The target is a DinB family protein from an unclassified Sphingobacterium, or possibly one domain of it: MIDLSTSHLKLIDEQTYTHKESPEKWSKKEILGHLIDSASNNHRRFLLAQFEVNPIIFYDQDKWCKYNHYQVAPTQQLIDLWSALNKQLVHLWTNLTDEDFQRRANDQTLAFLAADYNSHLAHHLNQITGYIYLN

The starting binder was a nanobody: QVQLVESGGALVQPGGSLRLSCAASGFTDPIIHMRWYRQAPGKEREWVAGMNVAKGTTSYEDSVKGRFTISRDDARNTVYLQMNSLKPEDTAVYYCNVFAWFDYWGQGTQVTVSS

Residues are numbered sequentially along each chain, without an antibody numbering scheme. All structures and effects on binding here come from modeling, and none has been tested by experiment.

The site was mostly helical. The nanobody's CDR1, CDR2 and framework Trp47 gathered around the target's stretch from Trp93 to Gln102, which includes the acidic Asp98 and Glu99. CDR3 lay against a largely hydrophobic surface that included the target's Met1, Ile2, Val90, Trp93, Leu121 and Leu134.

The first mutant swapped in F102W, in CDR3, and was predicted to bind about as well as the starting design. The binder's Phe102 had packed against the target's Met1, Asn118, Ala122, Tyr133, Leu134 and Asn135. Tryptophan kept these neighbors and added a hydrogen bond to the backbone of Leu134. The larger ring apparently fit but offered no net benefit, so phenylalanine stayed.

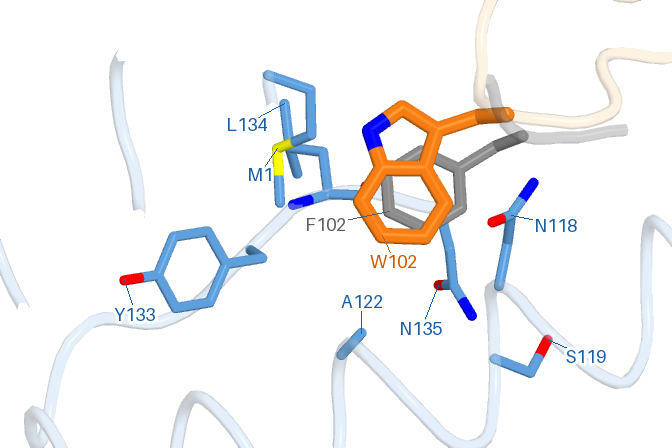
F102W, with the old side chain in gray, the new one in orange and target residues, including Met1, Tyr133 and Leu134, in blue. Each close-up shows one of several predicted models, with close polar atoms joined by dashes; the text counts only contacts that most of the models share.

With F99M, also in CDR3, binding was expected to be better. The binder's Phe99 had touched the target's Trp93 and Ala114, whereas methionine reached Trp93 and Phe101. A flexible, sulfur-containing chain may settle against those aromatic rings more easily than a rigid ring can. Despite a few lost contacts nearby, this became the best design so far.

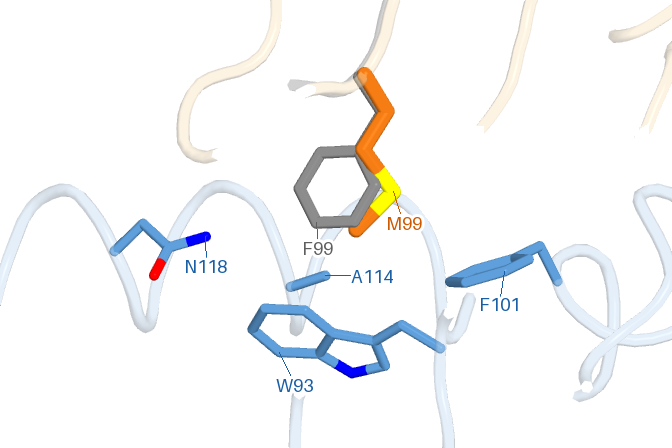
F99M beside the target's Trp93, Phe101 and Ala114.

Judged against that design, R35K in CDR1 greatly diminished predicted binding. The binder's Arg35 had formed a salt bridge with the target's Asp98, and the mutant could not be placed on the target with confidence. Lysine keeps the charge, so the reach and hydrogen-bonding geometry of arginine probably mattered too. Arg35 was retained.

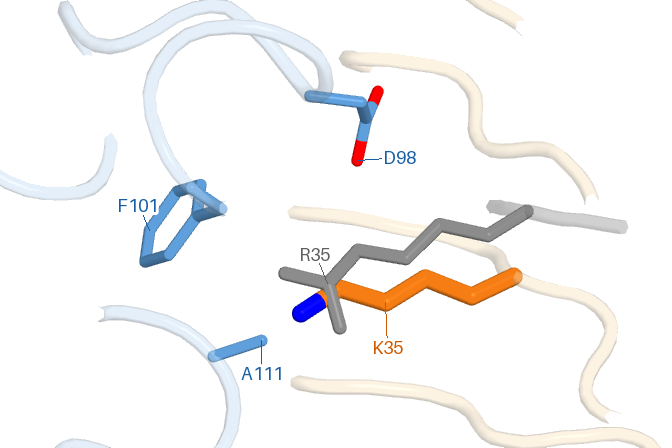
R35K near the target's Asp98 and Phe101.

Carrying S59P in CDR2 and F102Y in CDR3, the binder was severely impaired in modeled binding, with no reliable pose. In the best design so far, its Ser59 hydrogen-bonded to the backbone of the target's Asp98 and Glu99, and its Phe102 lay against Met1 and Tyr133. The mutant removed a hydroxyl from one site and added one to the other, and this result alone could not separate the effects. Neither mutation was kept.

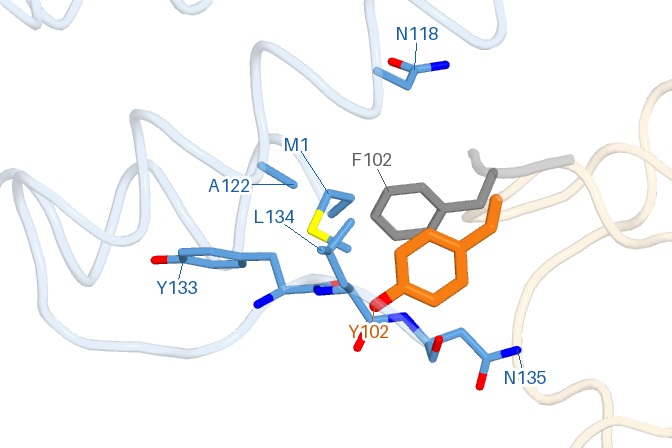
F102Y laid onto the earlier design's pose, near the target's Met1, Tyr133 and Leu134.

According to the prediction, S59P by itself made the binder much worse at holding the target, again without a dependable pose. Proline cannot make serine's side-chain hydrogen bonds, and its ring may also distort the binder's strand. It was discarded. Since S59P was enough to cause such a loss, the effect of F102Y remained unknown.

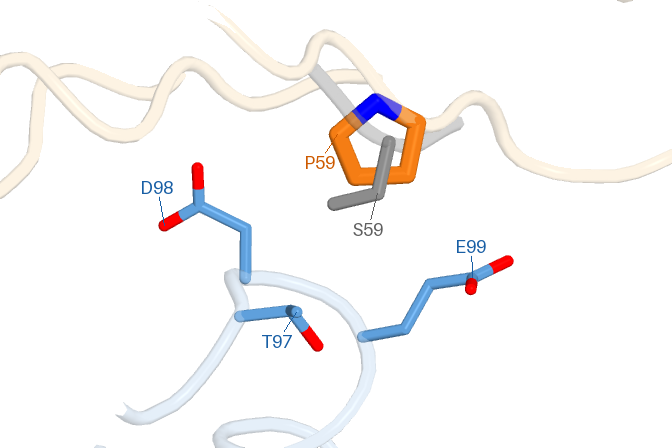
S59P next to the target's Thr97, Asp98 and Glu99.

When D103S was applied in CDR3, the modeled hold on the target strengthened. The binder's Asp103 had rested against the target's Ala115, which offers a charge nothing to pair with. Serine made no lasting contact, so the benefit may have come from removing an unpartnered acid from the interface. Elsewhere, the binder's Trp101 regained contact with the target's Trp93, and its Asp62 no longer sat close to the like-charged Glu99. D103S was carried forward.

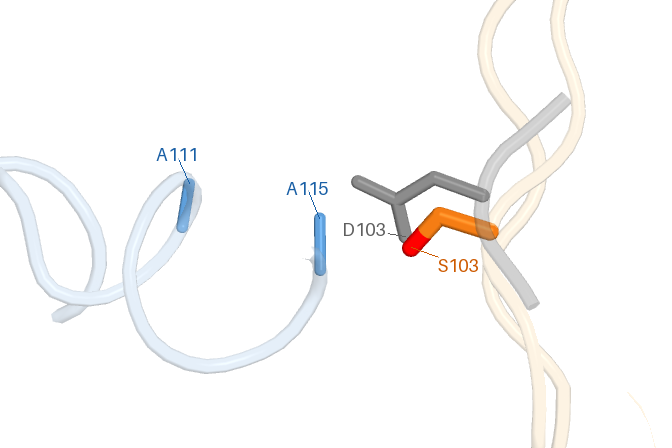
D103S with the target's Ala111 and Ala115.

Swapping in G50Y, in CDR2, left a far weaker predicted binder. The binder's Gly50 had only grazed the target's Asp98, and with tyrosine no convincing complex emerged. A bulky ring probably had no room there, and the mutation was dropped.

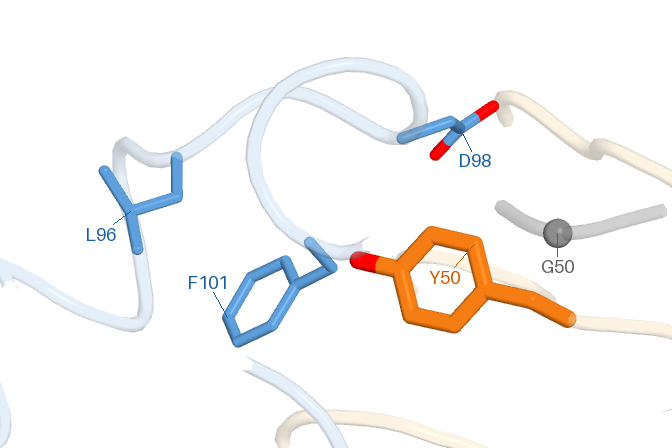
G50Y near the target's Leu96, Asp98 and Phe101.

With the smaller G50S, binding was likely to be much poorer, and the pose was again uncertain. Serine could in principle hydrogen-bond to the target's Asp98, but even this short side chain appeared to be too much. Glycine stayed.

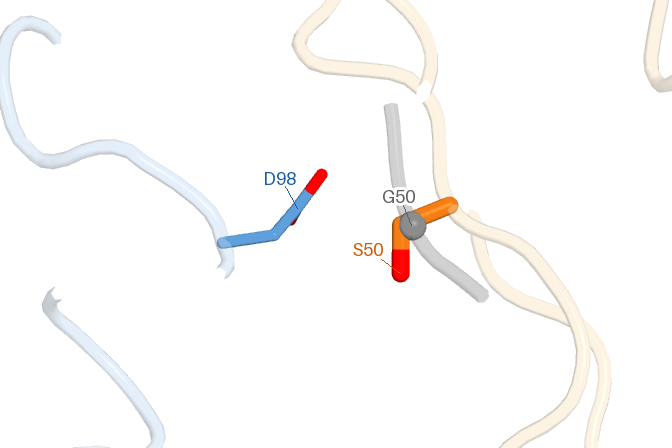
G50S beside the target's Asp98.

Relative to the best design so far, G50N sharply reduced computed binding, gave no trustworthy pose and was set aside. Together, these mutants suggested that the binder's Gly50 either leaves space for the target's Asp98 or permits a backbone shape that other residues resist.

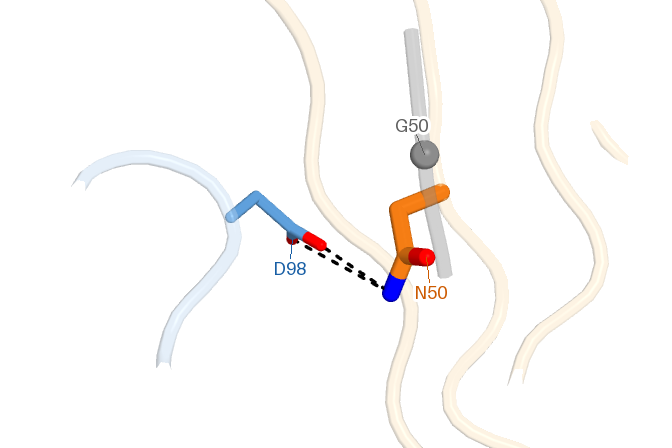
G50N beside the target's Asp98.

Carrying W101F in CDR3, the binder was improved in predicted binding. Its Trp101 had packed against the target's Met1, Ile2, Asn86, Val90, Trp93 and Leu121. Phenylalanine gave up Asn86, kept the rest, and packed against Asn118 while preserving the backbone hydrogen bond to it. The smaller, wholly nonpolar ring may suit this greasy pocket better. This became the best design so far.

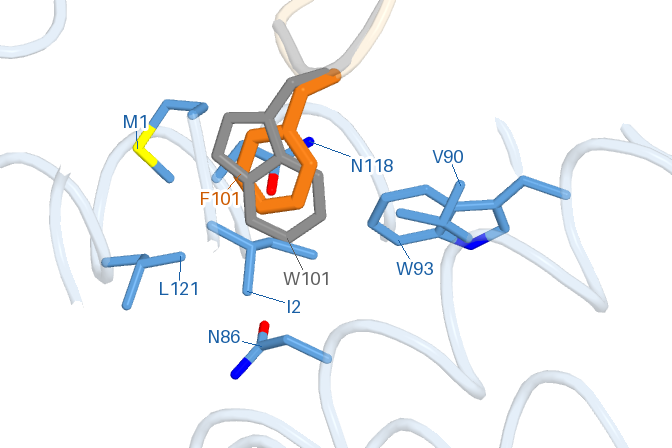
W101F among the target's Met1, Ile2, Val90, Trp93, Asn118 and Leu121.

According to the model, T57I in CDR2 together with Y104F in CDR3 made the binder better at holding the target. Binder position 57 still only brushed the target's Thr97, and position 104 still packed against Leu134, so the contacts did not explain the gain. Both mutations remove a hydroxyl, but neither could be credited individually. Both were kept.

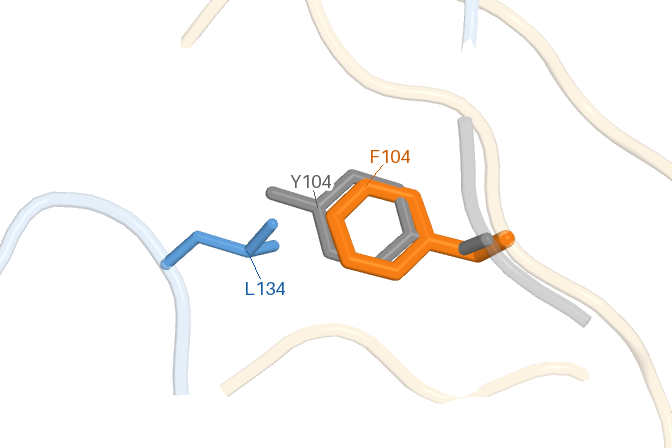
Y104F beside the target's Leu134.

When A54V and K55Y were applied in CDR2, predicted binding weakened. Valine packed against the target's Thr94, which alanine had scarcely reached. Tyrosine also touched Thr94 and, like the lysine before it, hydrogen-bonded to Asn95. The added packing did not pay off, perhaps because the extra bulk shifted the loop or a useful positive charge was lost. The binder's Ser59 also lost contact with the target's Asp98. The pair was not kept.

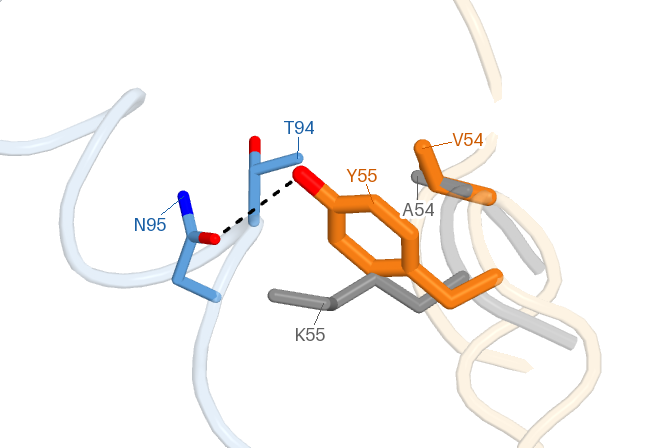
A54V and K55Y beside the target's Thr94 and Asn95.

Swapping in M51R and N52V, also in CDR2, produced a much weaker binder in the model. Arginine preserved position 51's backbone hydrogen bond to the target's Asp98. The binder's Asn52, however, had hydrogen-bonded to the backbone of the target's Thr94 and Leu96 and, through its own backbone, to Asp98. Valine merely packed against Thr97. Losing that network is a plausible cause, though the arginine may have contributed. Both were dropped.

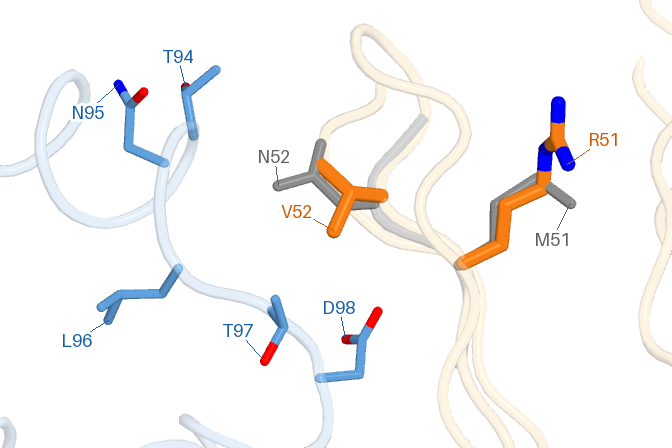
M51R and N52V along the target's stretch from Thr94 to Asp98.

With M99F and F102L in CDR3, binding was expected to be far poorer. Restoring phenylalanine at binder position 99 traded the target's Phe101 for Ala114, undoing an earlier favorable change. Leucine at 102 kept the target's Met1 and Asn118 but no longer reached Ala122, Tyr133 or Leu134, and the binder's Phe104 lost Leu134 too. Both mutations may have hurt, and neither was kept.

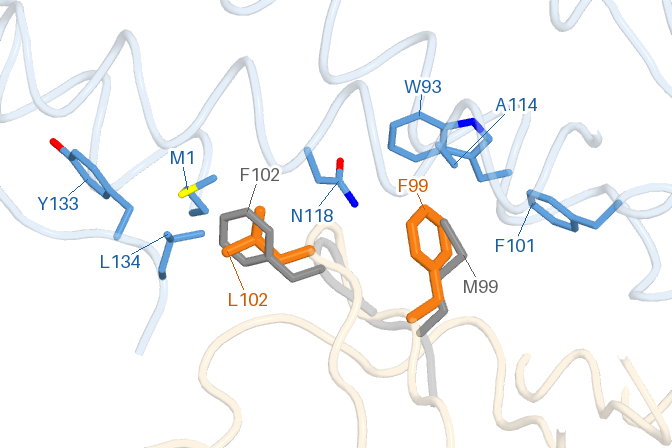
M99F and F102L with the target's Met1, Trp93, Phe101, Tyr133 and Leu134.

Tried again on the updated best design, G50N greatly diminished predicted binding. Glycine's light touch on the target's Asp98 once more gave way to an unreliable pose, so the intervening mutations had apparently not made this position more tolerant. Glycine remained.

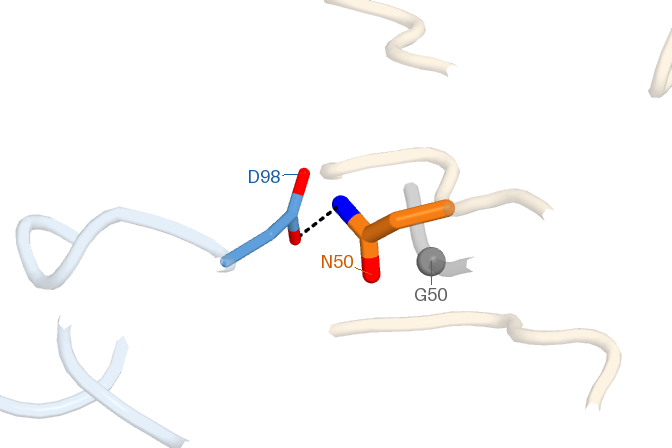
G50N and the target's Asp98.

The best design overall carried T57I, F99M, W101F, D103S and Y104F. It was predicted to bind far better than the starting design, with a confidently modeled interface: QVQLVESGGALVQPGGSLRLSCAASGFTDPIIHMRWYRQAPGKEREWVAGMNVAKGITSYEDSVKGRFTISRDDARNTVYLQMNSLKPEDTAVYYCNVMAFFSFWGQGTQVTVSS

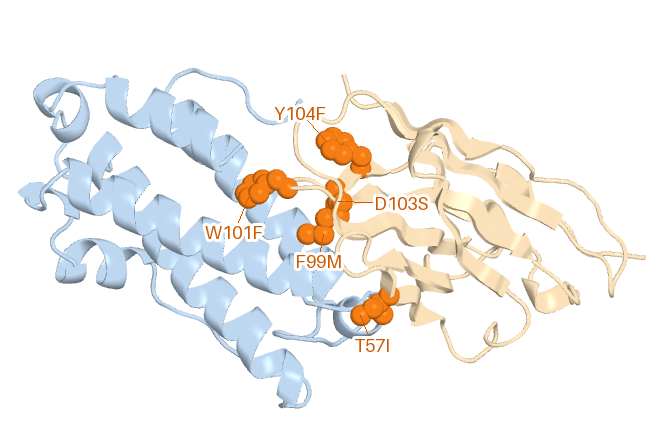
The final complex, with the target in pale blue, the binder in pale orange and side chains that differ from the start as orange spheres.

For this target, the predictions favor a precise polar fit around its Asp98. On the binder, that means Arg35 for the salt bridge, His33 and Asn52 for hydrogen bonds, a small polar Ser59 and no side chain at position 50. Against the target's hydrophobic surface, they favor flexible methionine at binder position 99, phenylalanine over tryptophan at 101, an aromatic ring at 102 and neutral serine over aspartate at 103. Ile57 and Phe104 were favored as a pair. The models argue against lysine at 35, proline at 59, extra bulk at 54 and 55 together, and the arginine and valine pairing at 51 and 52.